A minibinder against a bacterial bifunctional deaminase-reductase C-terminal domain-containing protein

Target sequence: MPQVILHNAVSLDGRIDWITLDTGVFYGLASRWKEDATLAGSDTILNSPEDVPPEDDRAFEPPQRDPGDTRPLLVIPDSRGRVRSWHFLRQQPYWRDVLALCSRATPKTYLDYLKERHIDCIVAGNDSVCLRAALEELNVRYGINVVRVDSGGMLNGVLLRESLVDEVSLLVYPSLVGGTTPRSIFRATDLTTSEGVIPLRLVHFEKLEGNVFWLRYHVLKQGVIGEPDLP

Starting binder sequence: MTYREEFLEKKMRFFARLLERLRRARRRGDDRGVPRALNRIAMLLKMLARVFGPEEIAEFFEEFADEFGAEFFR

Predicted complex (target, then binder):
């Protein structure tokens, strides 16, 4: 299993919206993990404000692979087959190449679309992408040991609830956003007991310029050991 | 070096690799390689302008010019 790191910016009240992000700092900090893959949610990709140009002949050419290219692989789970900007994504300076995660329910026409463009795909899970199986295959087939998640709260929530996350890295911005809608790094169904609470251990903290605070937590993955609280 | 400068340095090293790929493709007459390299350079320059702007890029090169060599920016 690869090491999986969440890296997000939040307001002091834990919101992910209305933050004026210093992207140079954000990605400068992120690069310190030297991740082998960047895992991004399909909604994050589809909601990007970038104007995606139309495809040309290059979209259908086999990618040039450079053994000296140390940039991460961009990995996107897309069970529904919604992402159509792969030609644009593979041209970005951030990633050496792209890879789709699909399920057995992903339309065959989408799998054909990917194949025509020489986009690698992992099929894992039935109705939706099985992230545990996909991460195992990334490790075994692609040598992926470190994954950094660049996504919003939905993908983070799935990874957290499946105990797939090893580290949580937060840039805490000096602002309060407020609001009643769930705009956090961790979107999932409400707990009904405390057993689902995910304990963390602080491993680094640093005040950055602009009153931004950088926090790194390791996720304490619970074994089957019972609570020792009976004295 | 600051976290922003670390990111910029990594991208400038990638820029140098793209320039070398462009030079090799031109020497070989590689009809597919030349426009591919130029497009990657264009995308990289667009990102650099968005994230850093020309003043910060200029300051970086003034501070770290010897590490990248003068040929890099001819």
């Amino acid at each position: 299993m690869p090491q999986v790191i969440l890296h997000n910016a939040v307001s002091l009240d834990g919101r992910i919206d209305w933050i004026t992000l210093d992207t140079g700092v954000f990605y400068g900090l992120a690069s310190r993990w030297k991740e082998d893959a960047t895992l991004a949610g399909s909604d994050t990709i589809l909601n990007s404000p970038e104007d995606v140009p139309p495809e040309d002949d290059r979209a259908f050419e086999p990618p040039q692979r450079d053994p000296g290219d140390t940039r991460p692989l961009l990995v996107i789970p897309d069970s529904r087959g919604r992402v159509r900007s792969w030609h644009f994504l593979r041209q970005q300076p951030y990633w050496r190449d792209v890879l789709a995660l699909c399920s057995r329910a992903t339309p065959k026409t989408y799998l054909d679309y990917l194949k025509e463009r020489h986009i690698d795909c992992i099929v894992a899970g039935n109705d939706s992408v099985c992230l545990r199986a996909a991460l195992e295959e990334l490790n075994v087939r692609y040598g992926i040991n470190v994954v950094r998640v660049d996504s919003g709260g939905m993908l983070n929530g799935v990874l957290l609830r499946e105990s797939l996350v090893d580290e949580v890295s937060l840039l805490v911005y000096p602002s309060l956003v407020g609001g009643t809608t769930p705009r956090s790094i961790f979107r999932a169904t409400d707990l009904t007991t405390s057993e689902g609470v995910i304990p963390l251990r602080l491993v680094h903290f640093e005040k950055l310029e602009g009153n931004v605070f950088w926090l790194r937590y390791h996720v304490l993955k619970q074994g089957v050991i019972g609570e020792p609280d009976l004295p | 070096m600051t976290y922003r400068e670390e990111f910029l340095e990594k991208k400038m090293r990638f820029f140098a690799r793209l320039l070398e790929r462009l030079r090799r493709a031109r020497r070989r007459g590689d009809d597919r390689g030349v426009p591919r390299a130029l497009n990657r350079i264009a995308m990289l320059l667009k990102m650099l302008a968005r994230v850093f702007g020309p003043e910060e890029i200029a300051e970086f090169f003034e501070e770290f010019a010897d590490e990248f060599g003068a040929e890099f920016f001819r």

All structures and binding outcomes here are computed predictions, not measurements.

Round 1. The binder edits are Y to W at position 3 and M to Q at position 47. Y3, in the first helix, lies against target L29, R32, E206 and L208 and hydrogen-bonds to E206. M47, in the second helix, rests on target P93 and Y94. The model says the pair greatly weakens the interface. No reliable pose emerges, and the parent sequence stays. Tryptophan's bulk or glutamine's polarity could be responsible.

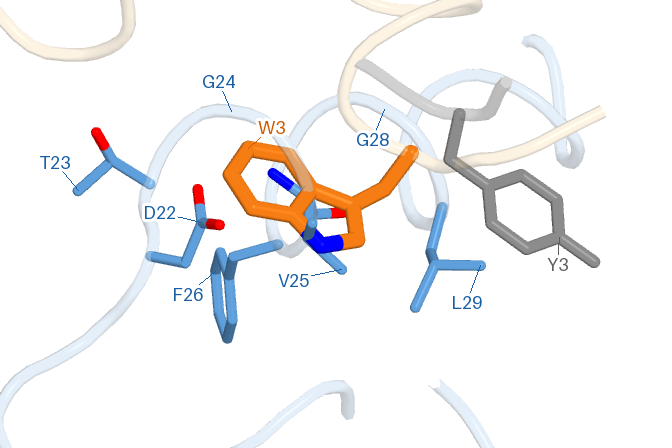
Y to W at position 3, overlaid on the earlier pose near target V25, G28 and L29, with the old side chain gray, the new one orange and target residues blue. These views use one predicted model apiece and draw its polar contacts as dashes; the discussion ignores those that don't recur across predictions.

Round 2. The edits are F to I at position 14 and A to G at position 42. F14 leans on target R71, while A42 has no lasting contact. When you put both into the binder, predicted affinity roughly holds, and the parent sequence stays. Neither new residue keeps a steady contact, and the pose shifts, trading some neighboring interactions for others. The aromatic ring at 14 seems dispensable.

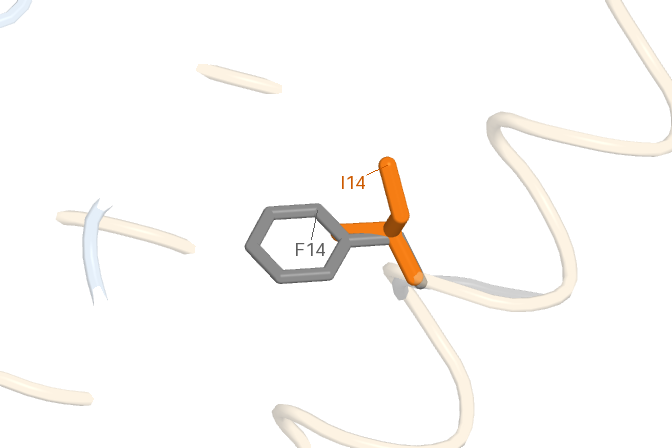
F to I at position 14, with the old binder overlaid on the new pose and no target residue near enough to draw.

Round 3. The edits are R to L at position 21 and K to Y at position 46. R21 forms a salt bridge with target D66, and K46 grazes target E50. With these edits, the binder is expected to bind far less tightly, so both are dropped. Its placement becomes uncertain. Each edit removes a positive charge near an acid, and leucine cannot even hydrogen-bond to D66, which may matter.

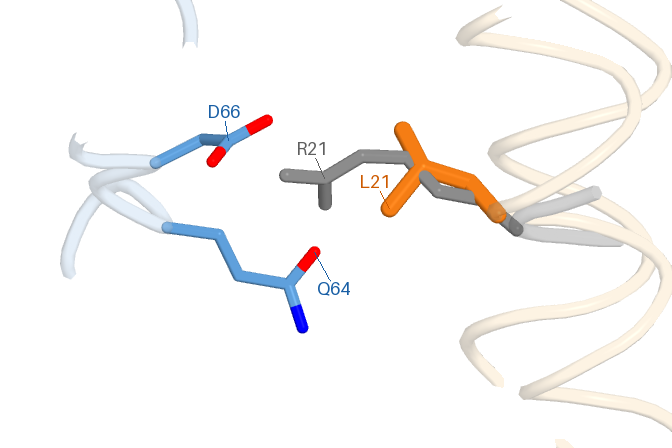
R to L at position 21, overlaid on the earlier pose near target Q64 and D66.

Round 4. The edits are N to T at position 39 and K to H at position 46. N39 hydrogen-bonds to target Q91, and K46 brushes target E50. The model says the pair weakens the interface, and the parent sequence stays. There is no dependable pose to inspect. Two unfavorable pairs now share the loss of K46, which is suggestive but does not isolate it.

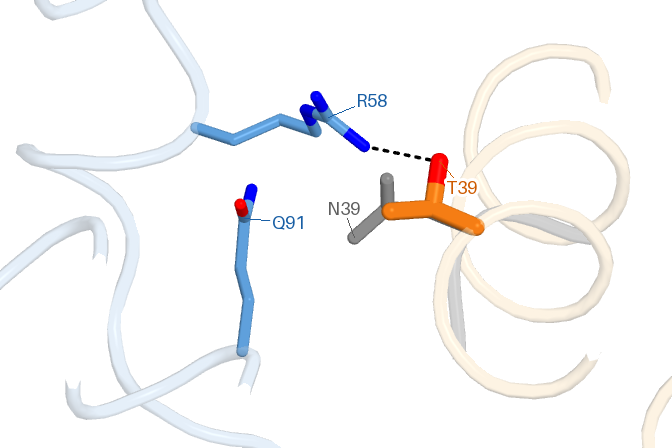
N to T at position 39, near target R58 and Q91.

Round 5. The edits are R to Q at both positions 21 and 40. R21 pairs with target D66, while R40 sits near the like-charged target R71. When you put both into the binder, predicted affinity rises, and this becomes the parent sequence. Q21 hydrogen-bonds to D66 and Q40 only skims R71, although binder N39 loses its bond to target Q91. A plausible reading is that Q40 relieves repulsion while Q21 preserves a polar contact.

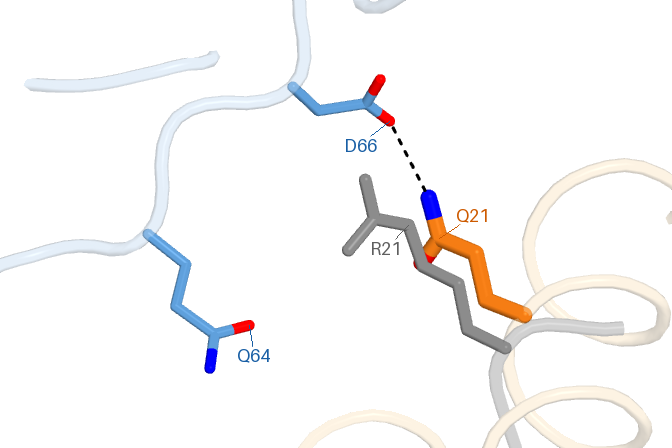
R to Q at position 21, near target Q64 and D66.

Round 6. The edits are R to L at position 4 and R to F at position 17. R4 lies along target D22, G24 and V25, salt-bridging D22. R17 salt-bridges target D66 and hydrogen-bonds to the G68 backbone. With these edits, the binder is expected to bind much less tightly, and neither is kept. The model finds no convincing pose, perhaps because hydrophobic side chains leave the acids without partners.

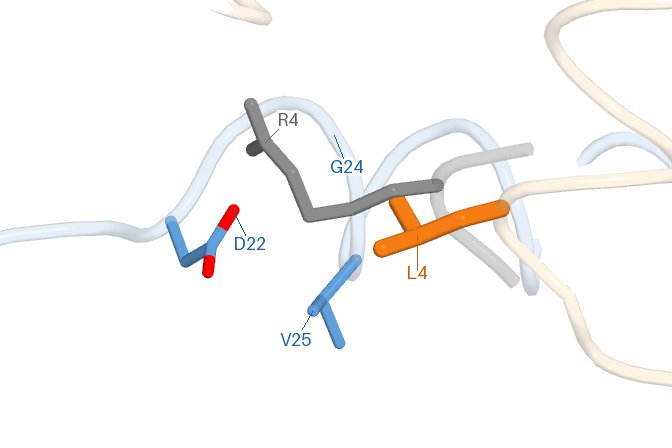
R to L at position 4, near target D22, G24 and V25.

Round 7. The edits are R to K at position 17 and R to I at position 50. R17 engages target D66 and G68, and binder R50 salt-bridges target E50. The model says the pair sharply weakens the interface. The pose is unresolved, and the parent sequence stays. Lysine keeps the charge but lacks arginine's broad hydrogen-bonding head, and isoleucine cannot pair with an acid. Either could explain the loss.

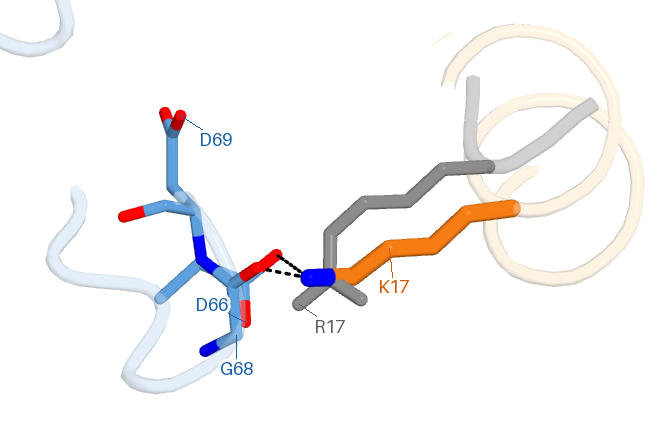
R to K at position 17, near target D66, G68 and D69.

Round 8. The edits are P to E at position 35 and N to T at position 39. P35 has no steady contact, and N39 grazes target R58 and Q91. When you put both into the binder, predicted affinity rises, and both carry forward. E35 salt-bridges R58 despite the nearby target D56, while T39 hydrogen-bonds to R58 and rests on Q91. Engaging R58 from successive helical turns probably helps, as may removing a helix proline. T39 also appeared in round 4, so its context seems to matter.

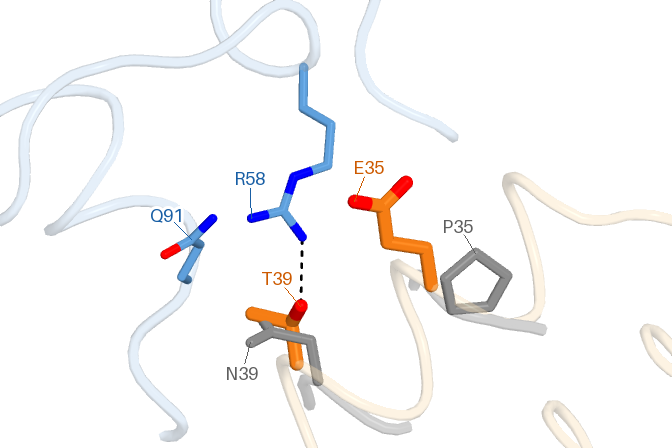
P to E at position 35 and N to T at position 39, near target R58 and Q91.

Round 9. The edit is M to Y at position 43, where methionine touches target Q91. With this edit, the binder is expected to bind more tightly, and it becomes the parent sequence. Y43 spreads across target F88, Q91 and Q92, though binder R4 loses its packing against target D22. This lone edit earns the credit, likely because a broad ring covers more of the patch than a slender methionine.

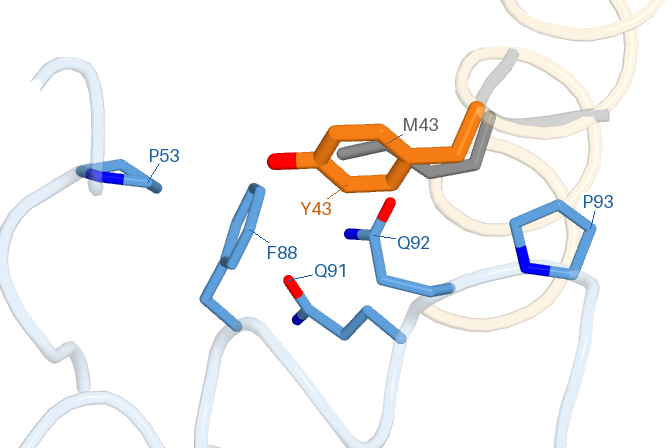
M to Y at position 43, near target F88, Q91 and Q92.

Round 10. The edits are Y to H at position 43 and M to Q at position 47. Y43 covers target F88, Q91 and Q92, and M47 meets target P93 and Y94. The model says the pair severely weakens the interface, so the parent sequence stays. No trustworthy pose remains. Both replacements are more polar and probably suit these target rings poorly.

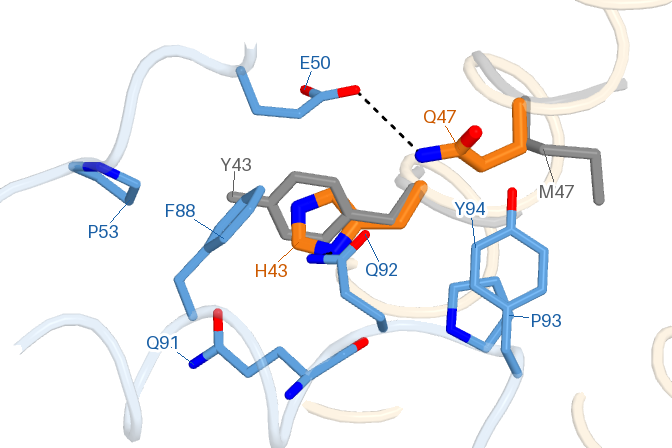
Y to H at position 43 and M to Q at position 47, near target F88, Q91, P93 and Y94.

Round 11. The edits are F to L at position 7 and Y to G at position 43. F7 contacts target Y27, and Y43 lies across target F88, Q91 and Q92. When you put both into the binder, predicted affinity falls steeply, and both are discarded. L7 still reaches Y27, but G43 merely grazes target P93. Losing the tyrosine is the likelier cause, since glycine leaves the patch uncovered and can destabilize a helix.

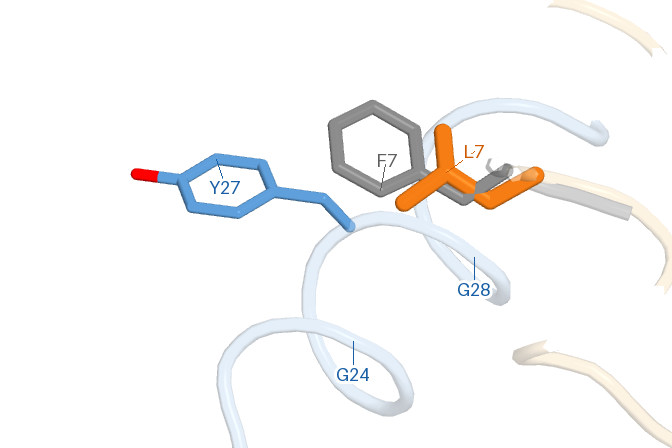
F to L at position 7, near target G24, Y27 and G28.

Round 12. The edits are Y to P at position 3 and F to I at position 14. Y3 touches target L29, R32, E206 and L208, and F14 touches target R71 and P93. With these edits, the binder is expected to bind more tightly, and both enter the parent sequence. P3 settles on target V25 and L29, while I14 scarcely meets P93. Binder F7, R17 and Q40 gain contacts with target G24, D69 and R71 respectively, although several polar contacts disappear. Smaller side chains may let the binder seat differently, and proline is well tolerated at a helix's start.

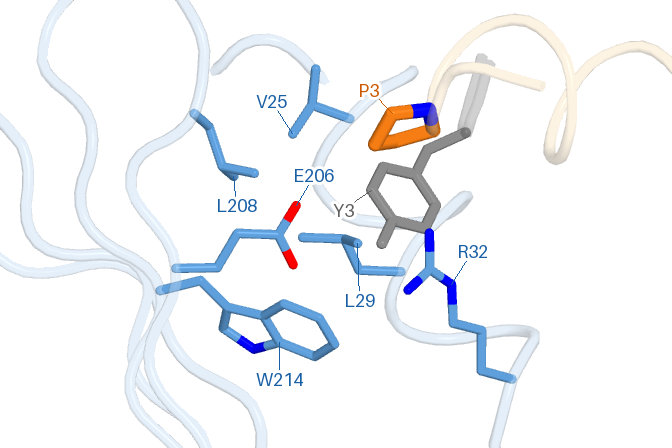
Y to P at position 3, near target V25, L29, R32 and E206.

Round 13. The edits are E to W at position 6 and E to Q at position 35. E6 salt-bridges target R32, and E35 salt-bridges target R58. The model says the pair leaves the interface about as strong, and the parent sequence stays. W6 lies against target G28 and R32, and Q35 still touches R58. New packing may offset the two lost salt bridges.

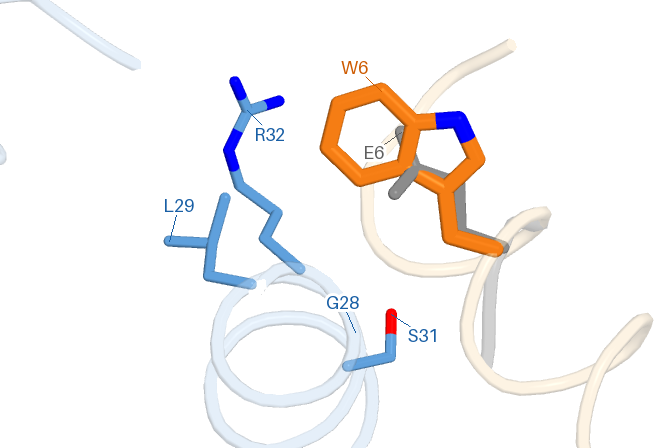
E to W at position 6, near target G28 and R32.

Round 14. The edits are E to Q at position 35 and V to S at position 51. E35 pairs with target R58, and V51 skims target T23 and G24. When you put both into the binder, predicted affinity falls, so neither is kept. Q35 touches R58 without a salt bridge, and S51 just reaches T23. Since round 13 tolerated Q35, the cost may come from serine, or from losing the charge without W6 to compensate.

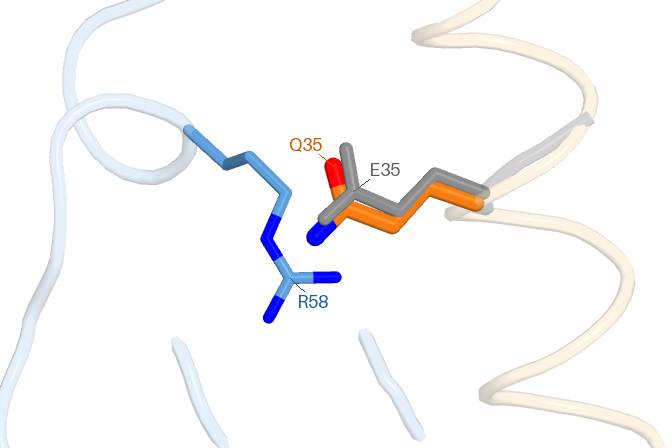
E to Q at position 35, near target R58.

Round 15. The edits are I to K at position 14 and Q to P at position 40. I14 grazes target P93. Q40 hydrogen-bonds to target R71 and the R90 backbone and rests on Q92 and P93. With these edits, the binder is expected to bind far less tightly, and the parent sequence stays. The pose becomes unreliable. Proline cannot supply those bonds and may kink the helix, while lysine could repel R71.

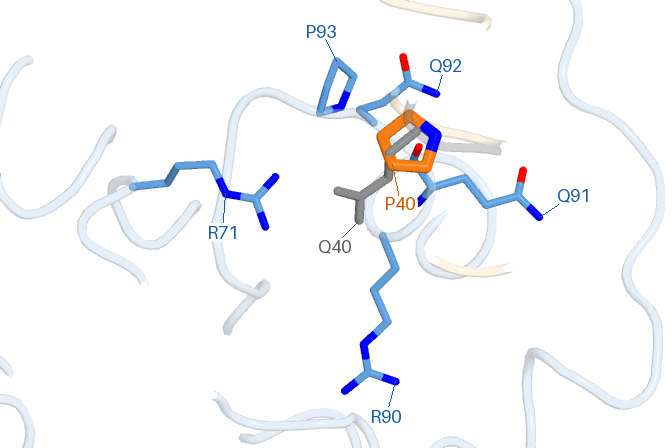
Q to P at position 40, overlaid on the earlier pose near target R71, R90, Q92 and P93.

Round 16. The edit is D to N at position 30, a loop residue that brushes target Q64. The model says this leaves the interface essentially as strong, and the edit is not kept. N30 hydrogen-bonds to Q64, but binder R17 loses its salt bridge to target D66 amid other rearrangements. The gains and losses appear to cancel.

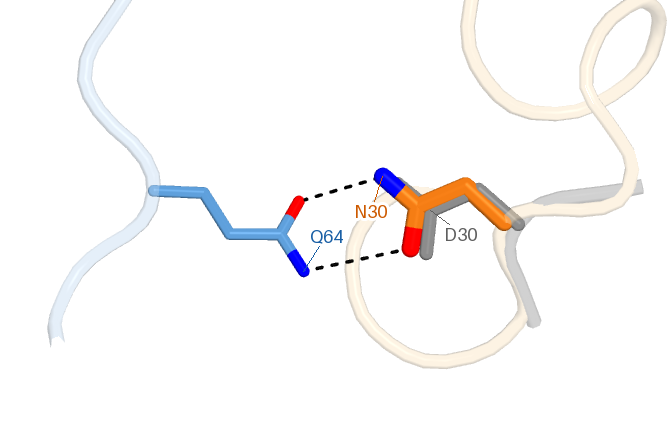
D to N at position 30, near target Q64.

Round 17. The edit is P to S at position 3, where proline rests on target V25 and L29. When you put serine into the binder, predicted affinity falls, so proline stays. S3 touches target G28 and L29 but loses V25. A small polar group probably suits this hydrophobic spot less well than proline's ring.

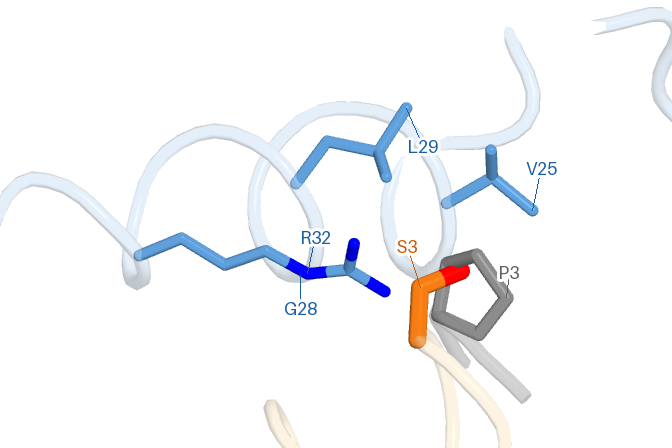
P to S at position 3, near target V25, G28 and L29.

Round 18. The edit is R to T at position 4. R4 salt-bridges target D22 and lies along G24 and V25. With this edit, the binder is expected to bind about as tightly, and the parent sequence stays. T4 makes only glancing contact with all three, so the salt bridge seems optional. That points toward position 17 in round 6, although leucine at 4 was never tried alone.

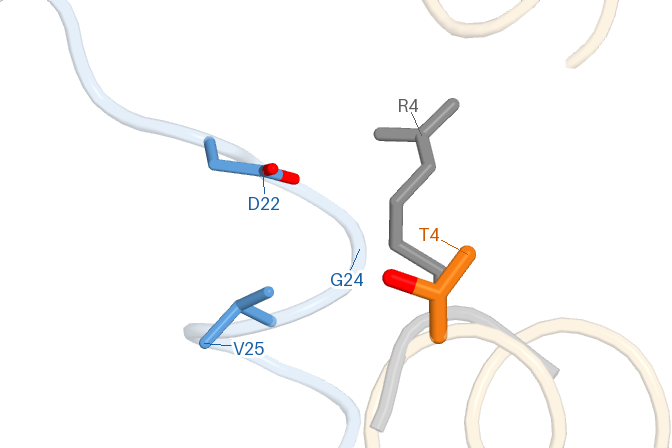
R to T at position 4, near target D22, G24 and V25.

The best design comes from round 12 and carries P3, I14, Q21, E35, T39, Q40 and Y43. Its interface is confidently modelled, and it is predicted to bind far better than the start.

Final binder sequence: MTPREEFLEKKMRIFARLLEQLRRARRRGDDRGVERALTQIAYLLKMLARVFGPEEIAEFFEEFADEFGAEFFR

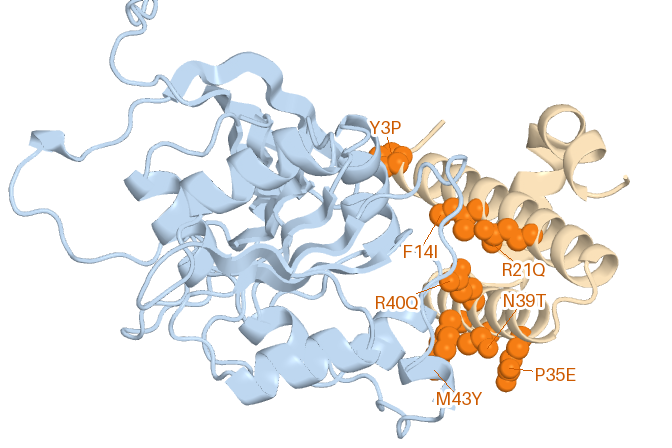
The final complex, with the target pale blue, the binder pale orange and side chains that differ from the start as orange spheres.

The predictions favor a large aromatic at binder position 43, covering target F88 and Q91 to P93, with hydrophobic L44 and M47 against target P93 and Y94. On the first helix, they favor proline over serine at 3, against target V25 and L29, with F7 meeting target Y27. The favored polar contacts are arginine at 17 for target D66 and D69, E35 and T39 for target R58, and neutral glutamine at 40 for target R71. Binder R50 pairs with target E50 and is worth keeping, while positions 4, 6 and 30 look more forgiving.

The predictions discourage positive charge near target R71, hydrophobic replacements facing the target's acids, smaller or more polar residues at 43 and 47, and proline at 40. These cautions come from paired edits, so they are less certain than the single-edit preferences at positions 3 and 43.